# Reshaping a nanobody against a YdhG-like protein

The target is a YdhG-like domain-containing protein from Chitinophagaceae.

Target sequence: MRGRVKSLHVKTIDEYIAAFPEPMQRVLSQIRETIHATAPPGVREAIRYSMPTFIFYGNLVHFAAFKHHIGFYPAPVGVEEFREELSGYRTGKGSVQFPLDEPMPLDLIARIVQYRVEQNRRNPTGNPPWYKPGIT

Starting nanobody, numbered sequentially along the chain: QVQLQESGGGLVQAGGSLRLSCAASGSISSILRTGWYRQAPGKQRELLASISYYGLADYADSVKDRFTISRDNAKNTVYLQINSLKPEDTAVYYCNSKVLGRSRTIGDYWGQGTQVTVSS

Predicted structure:
């Protein structure tokens, strides 16, 4: 994996996070908590593409730890609403890098997650969540 | 610290309406999502509706045609309009908020609840 820490048996986000030193575990947990706090009830966790993955009507977002940054996918590259907020980060085709030597932009992550939730509701690529509001 | 306070409950006749409020105060950077729950005696607490900071709402199937969630971010307040009330809606109604604090931590907060009683 291109600079990522690899675990041959990682099947859950818990296991993924546990594979890192404590400073990285805190960063990864902040991102995970922010996604859960932003997404509707019924969002699910998975490992896909060897990355922490969130699922709501299909793949919602992914993130991964690199030596010097967090990779976050998909990023709304080319979306006017996000142009200024993304301009301070390195981006690729649908990806953004959040440097580890800066505070994690949890508000931006939340906005990206919300945007992705709206996209997936309009154009689902997977099944509806098995969890429904009103069932805990 | 963040505190949530529900209000707007009470006694109402079947077919009536109430508007519940959940006001948040304290050290808040942003309220990421707020949900309204209810719990009748002897039953599990159930999620009725939730709303994101940006206004996207979700509803339980059992209430989606009768309940409306809305927000006023300037007042840090979320509302639940509950219409066409039935005796089965009798419960304590709670709000829950996921809050990004000014310390960059995420907290999960609950109000004390407001009683809704629907008479036939």
């Amino acid at each position: 994996m291109r600079g990522r820490v690899k675990s041959l048996h990682v099947k859950t986000i818990d296991e993924y996070i546990a594979a890192f030193p404590e400073p990285m575990q805190r960063v990864l947990s902040q991102i995970r908590e922010t996604i859960h706090a932003t997404a509707p009830p019924g969002v699910r966790e998975a490992i896909r593409y060897s990355m922490p993955t969130f699922i709501f009507y299909g793949n919602l977002v992914h993130f991964a730890a690199f030596k010097h940054h967090i990779g976050f996918y998909p990023a709304p590259v080319g979306v006017e609403e996000f142009r200024e907020e993304l301009s301070g980060y390195r981006t690729g085709k649908g990806s953004v890098q959040f440097p580890l030597d800066e505070p994690m932009p949890l508000d931006l992550i939340a906005r990206i997650v919300q945007y992705r939730v709206e996209q997936n509701r309009r154009n689902p690529t997977g099944n509806p969540p098995w969890y429904k509001p009103g069932i805990t | 610290q963040v505190q949530l306070q529900e209000s707007g409950g009470g006694l109402v006749q079947a077919g009536g309406s109430l508007r519940l409020s959940c006001a948040a105060s304290g050290s808040i950077s942003s309220i990421l999502r707020t949900g309204w729950y209810r719990q009748a005696p002897g039953k599990q607490r159930e999620l009725l509706a939730s709303i994101s900071y940006y206004g996207l709402a979700d509803y339980a199937d059992s209430v989606k045609d009768r309940f409306t969630i809305s927000r006023d971010n300037a007042k840090n307040t979320v509302y639940l309009q509950i219409n066409s009330l039935k005796p089965e809606d009798t419960a304590v109604y709670y709000c829950n908020s996921k809050v990004l604090g000014r310390s960059r931590t995420i907290g999960d907060y609950w109000g004390q609840g407001t009683q809704v009683t629907v008479s036939s």

However plausible they look, all structures and binding effects here are computed, not measured.

## R33L

Predicted binding is reduced by R33L. In the starting nanobody, Arg33 of CDR1 hydrogen-bonds to the backbone of target Thr38 and Ala39 and rests against Ala39 and Pro40, where a helix gives way to a loop. The leucine side chain is shorter and cannot donate hydrogen bonds, which probably accounts for the loss, although the variant cannot be placed reliably on the target. The starting design remains the current lead.

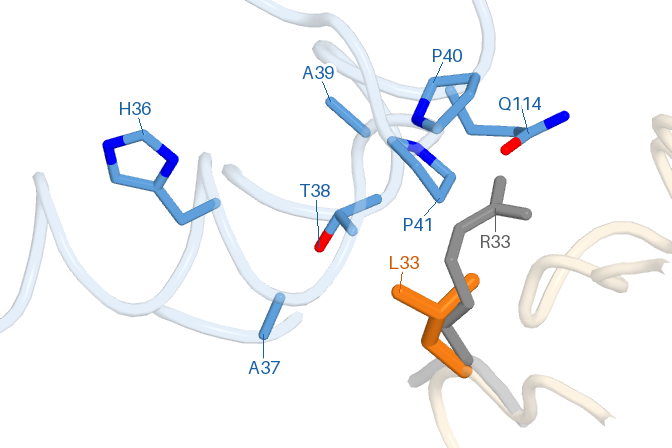
R33L overlaid on the earlier pose near target Thr38, Ala39 and Pro40, with the old side chain in gray, the new one in orange and target residues in blue. Only one of the repeated predictions is pictured each time, with dashes for its possible hydrogen bonds; the text goes by what most predictions agree on, which may be fewer bonds.

## R33Y

R33Y is also expected to hurt. Tyrosine offers a hydroxyl and a broad ring, but its rigid shape is unlikely to reproduce the way arginine reaches two backbone groups. Its contacts are uncertain, and the current lead keeps Arg33.

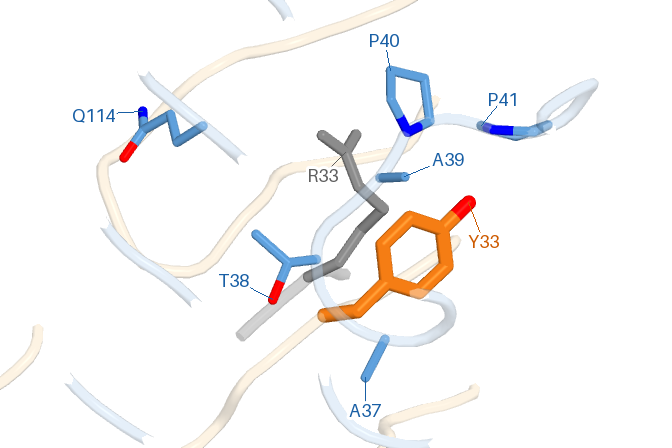
R33Y beside target Thr38, Ala39 and Pro40.

## S52H

Computed binding goes down with S52H. Ser52, in the binder's CDR2, forms a hydrogen bond with Gln114 on a target helix. Histidine can form hydrogen bonds too, but its ring may need more room than this site offers. No dependable pose is available to check that idea, and serine stays.

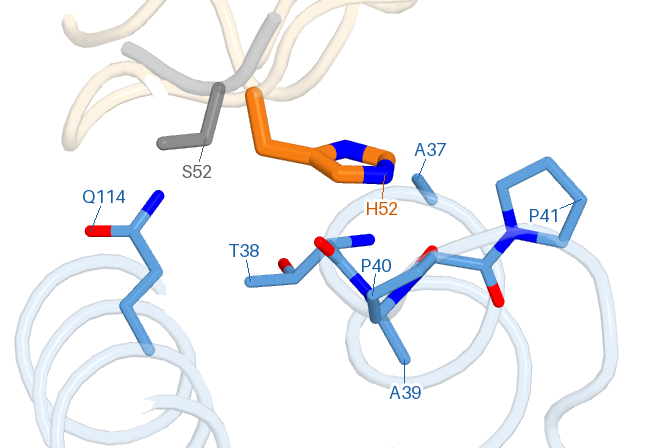
S52H with target Gln114 and the stretch from Ala37 to Pro41.

## S50I

The predicted effect of S50I is negative. Binder Ser50, also in CDR2, only grazes target Pro41. A larger nonpolar group might seem a good partner for proline, but a light contact does not guarantee an empty pocket. The variant's placement is unresolved, so crowding by the branched isoleucine is only a possible cause. The current lead is unchanged.

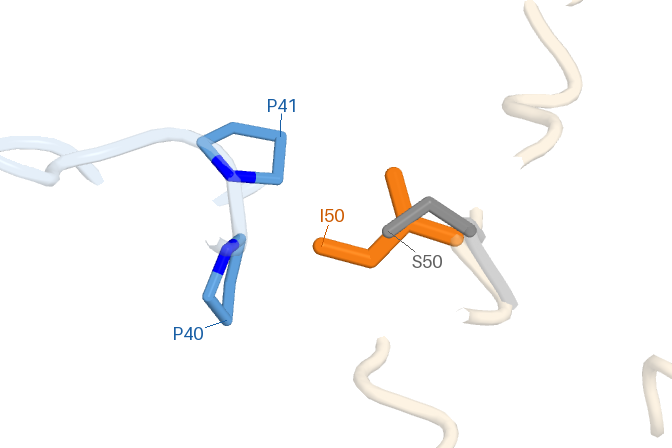
S50I superimposed on the earlier pose, next to target Pro40 and Pro41.

## Y54T

Predicted binding is greatly improved by Y54T. Tyr54 of CDR2 lies against target Arg111 and Gln114. The much smaller threonine gives up the Arg111 contact, still touches Gln114, and forms hydrogen bonds with both Gln114 and Glu118.

These two target residues sit about one helical turn apart, on the same face. A hydroxyl held close to the binder's backbone seems to suit this polar patch better than one at the far end of a ring. This variant becomes the current lead.

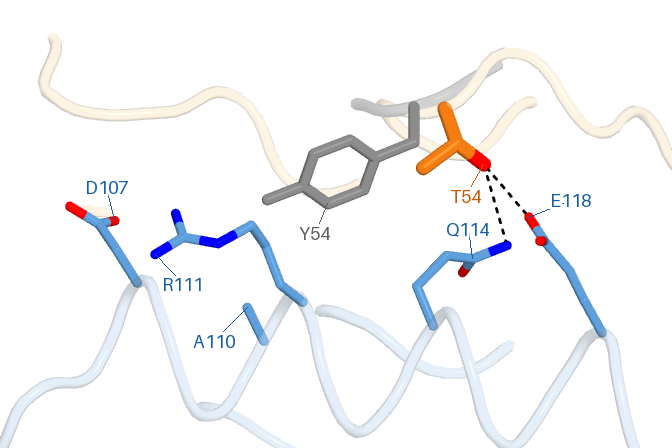
Y54T facing target Arg111, Gln114 and Glu118.

## D58N

With D58N, computed binding drops sharply. Asp58 in CDR2 forms a salt bridge with target Arg121. Asparagine has nearly the same size and shape but no charge, making this a fairly clean test of electrostatics. Although the new contacts cannot be assigned, the result suggests that the negative charge matters. Asp58 is retained.

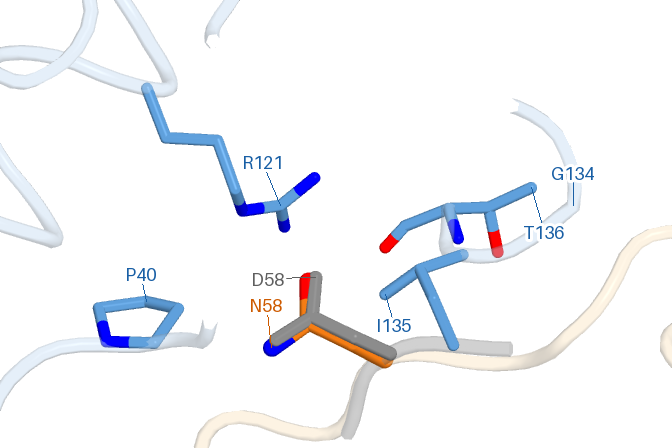
D58N with target Arg121, Pro40 and Gly134 to Thr136.

## L32A

L32A is expected to hurt considerably. Leu32 of CDR1 makes a nonpolar contact with Ala37 on a target helix. Because target Ala37 offers only a methyl group, the binder presumably has to supply the reach, which a second alanine would lack. The variant has no trustworthy pose and is set aside.

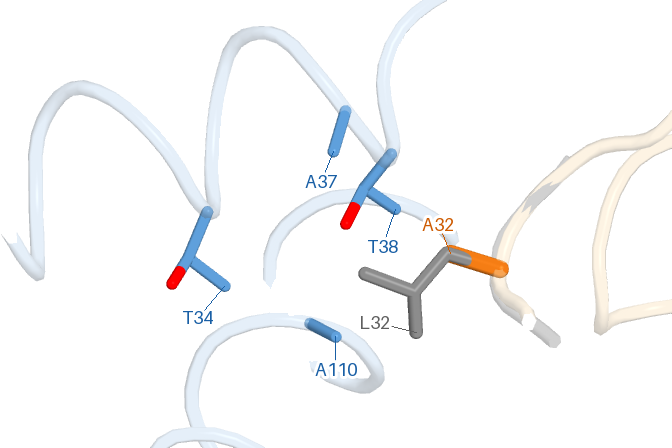
L32A laid over the earlier pose, among target Thr34, Ala37, Thr38 and Ala110.

## L32P

The predicted effect of L32P is strongly negative as well. Proline is nonpolar, but its ring folds back onto the backbone and cannot extend toward target Ala37 as leucine does. It may also distort CDR1. Without a reliable complex, these explanations cannot be separated. The current lead keeps Leu32.

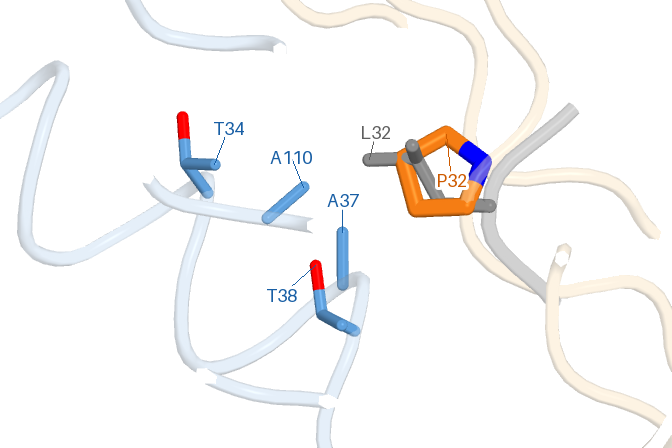
L32P near target Thr34, Ala37, Thr38 and Ala110.

## S29R

Computed binding goes up with S29R. Ser29 in CDR1 makes only glancing contact with target Asp107, whereas arginine lies against that residue and forms a salt bridge with it. The added length and positive charge probably turn a marginal position into a useful one. S29R joins Y54T in the current lead.

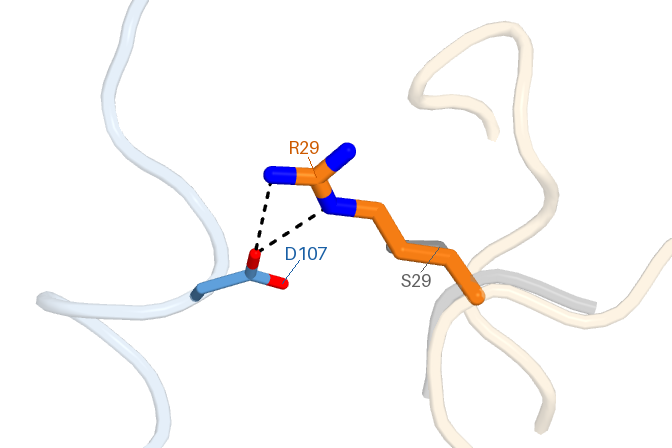
S29R and target Asp107.

## Y53F

Y53F is expected to help. Tyr53 of CDR2 sits against target Arg111 and Gln114, and phenylalanine keeps both contacts while adding Ala110. Removing the hydroxyl may let the ring settle more closely on the helix, or spare the cost of partly burying a polar group. The replacement is carried forward.

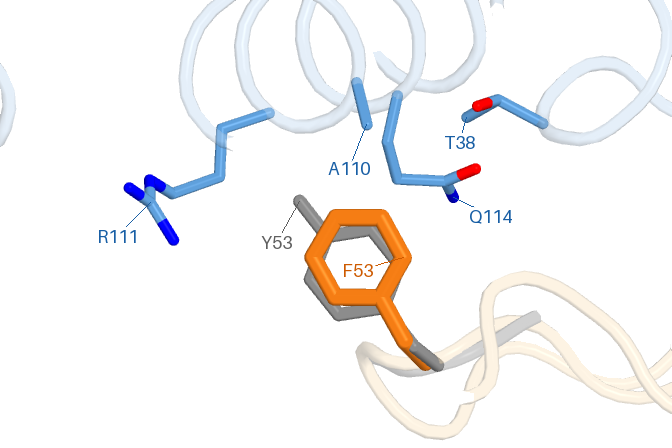
Y53F alongside target Thr38, Ala110, Arg111 and Gln114.

## R29H

Predicted binding is essentially unchanged by R29H. Histidine at this CDR1 position still touches target Asp107, with a hydrogen bond in place of the salt bridge, while binder Leu100 loses its contact with the same aspartate. A polar partner with enough reach appears to serve about as well as a full charge here. With nothing gained, the current lead keeps Arg29.

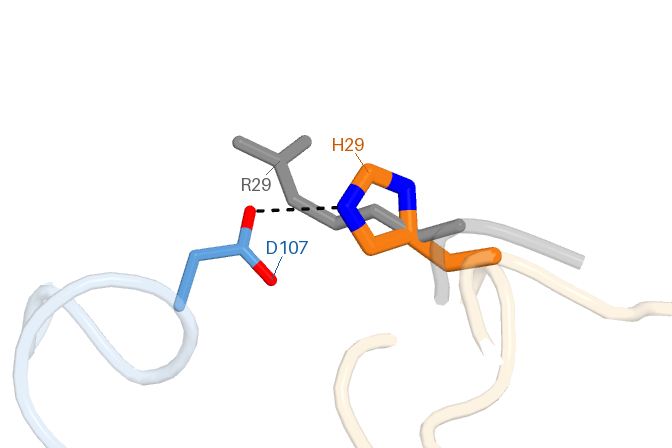
R29H next to target Asp107.

## S30R

The predicted effect of S30R is positive. Ser30 of CDR1 hydrogen-bonds to target Asp107 in the starting design, but has no consistent partner in the current lead. Arg30 forms a salt bridge with Asp107, although it also comes close to the positive charge of target Arg111.

Meanwhile, binder Arg29 loses both its packing and its salt bridge with Asp107. The bridge has therefore moved from one arginine to the other, and the contacts alone do not explain the gain, though position 30 may offer better geometry. The variant, with both arginines, becomes the current lead.

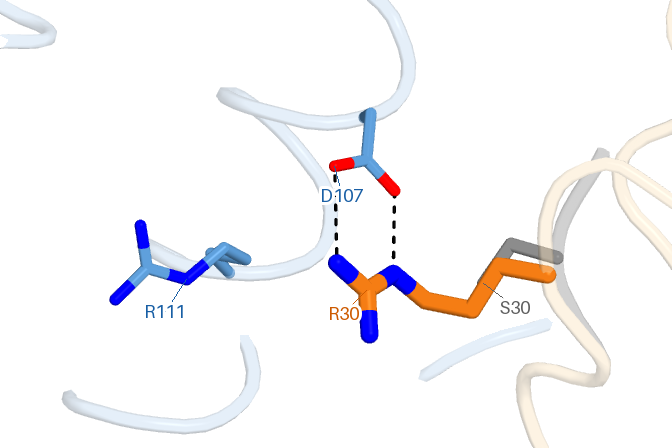
S30R with target Asp107 and Arg111.

## L100D

Predicted binding is greatly reduced by L100D. Leu100 in CDR3 leans on target Leu106 and Asp107. Aspartate would take away a hydrophobic partner from the first and put a like charge beside the second. Either could be costly, though the variant's position on the target is too uncertain to tell. Leu100 stays.

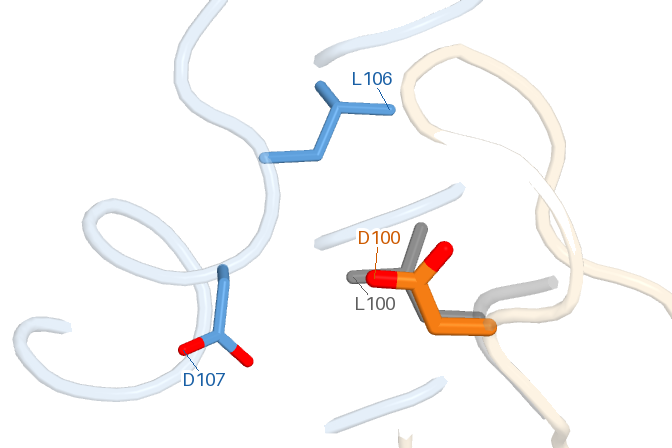
L100D overlaid on the earlier pose beside target Leu106 and Asp107.

## F53L

F53L leaves computed binding about level. Leucine in this CDR2 position keeps the contacts with target Ala110 and Gln114 but loses the one with Arg111. Taken with Y53F, this suggests that the site rewards nonpolar bulk without requiring an aromatic ring. Phe53 remains in the current lead.

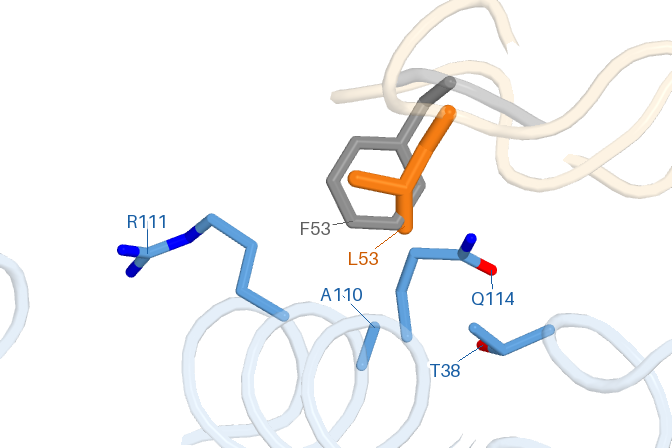
F53L near target Thr38, Ala110, Arg111 and Gln114.

## K98I

Computed binding falls steeply with K98I. Lys98 of CDR3 touches target Ala37, and so does isoleucine, so the direct contact does not explain the result. The differences lie elsewhere: binder Arg33 no longer rests on target Ala39, and binder Arg104 loses a backbone hydrogen bond to target Gln30. Exchanging a flexible, charged side chain for a branched, nonpolar one may shift the surrounding loops. The replacement is not kept.

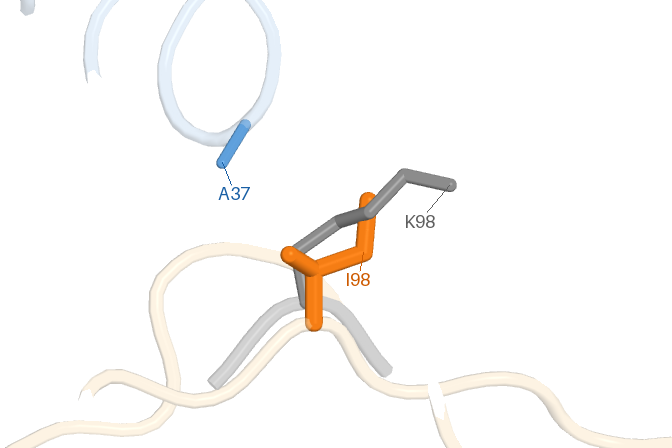
K98I and target Ala37.

## L32S

L32S has a strongly negative predicted effect. Serine is small and polar, a poor substitute for the CDR1 leucine that meets target Ala37, and the variant yields no convincing pose. Alanine, proline and serine differ chemically, but all lack leucine's hydrophobic reach, the simplest explanation for their shared outcome. Leu32 is retained.

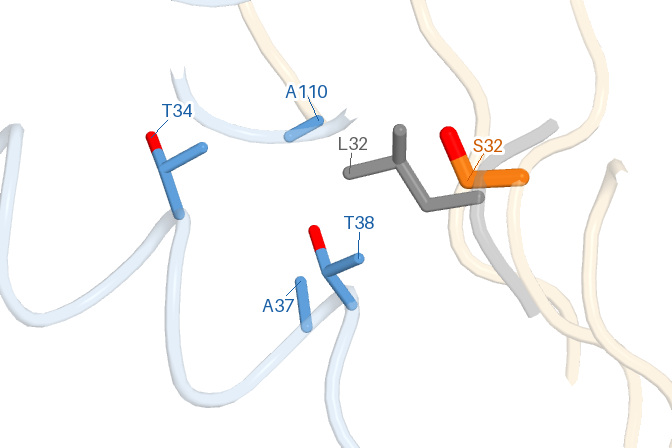
L32S superimposed on the earlier pose, with target Thr34, Ala37, Thr38 and Ala110.

## S52V

S52V is expected to hurt a great deal. Valine at this CDR2 position touches target Gln114 but cannot make serine's hydrogen bond to it, and binder Arg33 also loses its packing against target Ala39. Together with S52H, this points to a need for a side chain that is both small and able to hydrogen-bond. The current lead keeps Ser52.

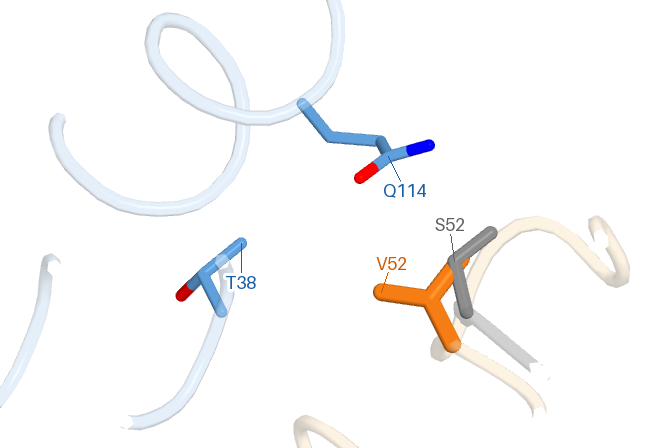
S52V beside target Thr38 and Gln114.

## S29R+S30R+Y53F+Y54T

The best design overall carries S29R+S30R+Y53F+Y54T. Its predicted binding is greatly improved over the start, with Y54T the largest single step, and its interface is modelled with confidence.

Final sequence: QVQLQESGGGLVQAGGSLRLSCAASGSIRRILRTGWYRQAPGKQRELLASISFTGLADYADSVKDRFTISRDNAKNTVYLQINSLKPEDTAVYYCNSKVLGRSRTIGDYWGQGTQVTVSS

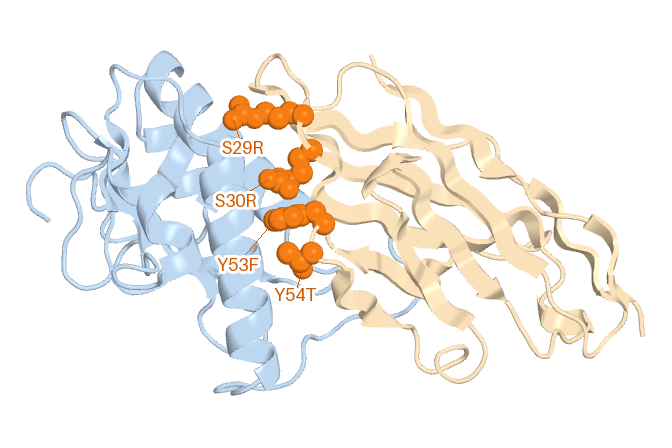
The whole final complex, with the target in pale blue, the binder in pale orange and side chains that differ from the start as orange spheres.

## What this target wants from a binder

Along the target helix that runs through Ala110 and Arg121, the predictions favor a CDR2 matched to each patch in turn. That means a nonpolar phenylalanine or leucine at binder position 53 against Ala110, small hydroxyl side chains at 52 and 54 for Gln114, with Thr54 also reaching Glu118, and a negative charge at 58 for Arg121. Near target Asp107 they favor an arginine from CDR1. With arginines at both 29 and 30, only Arg30 makes the salt bridge.

Around target Ala37 to Pro40, the modelled interface does best with the original binder residues: Leu32 for hydrophobic reach, Arg33 for hydrogen bonds to the target backbone, and Lys98, whose role may be partly indirect. Binder Leu100 supplies a nonpolar partner for target Leu106. Framework contacts with target Pro41, Tyr131 and Thr136 extend the interface, but no variant tests their importance.

The predictions argue against shrinking binder Leu32, exchanging Arg33 for leucine or tyrosine, neutralizing Asp58, placing an acid at 100, enlarging Ser50 or Ser52, or putting isoleucine at 98. They favor side chains of the right length and polarity for each patch over a general increase in hydrophobic bulk.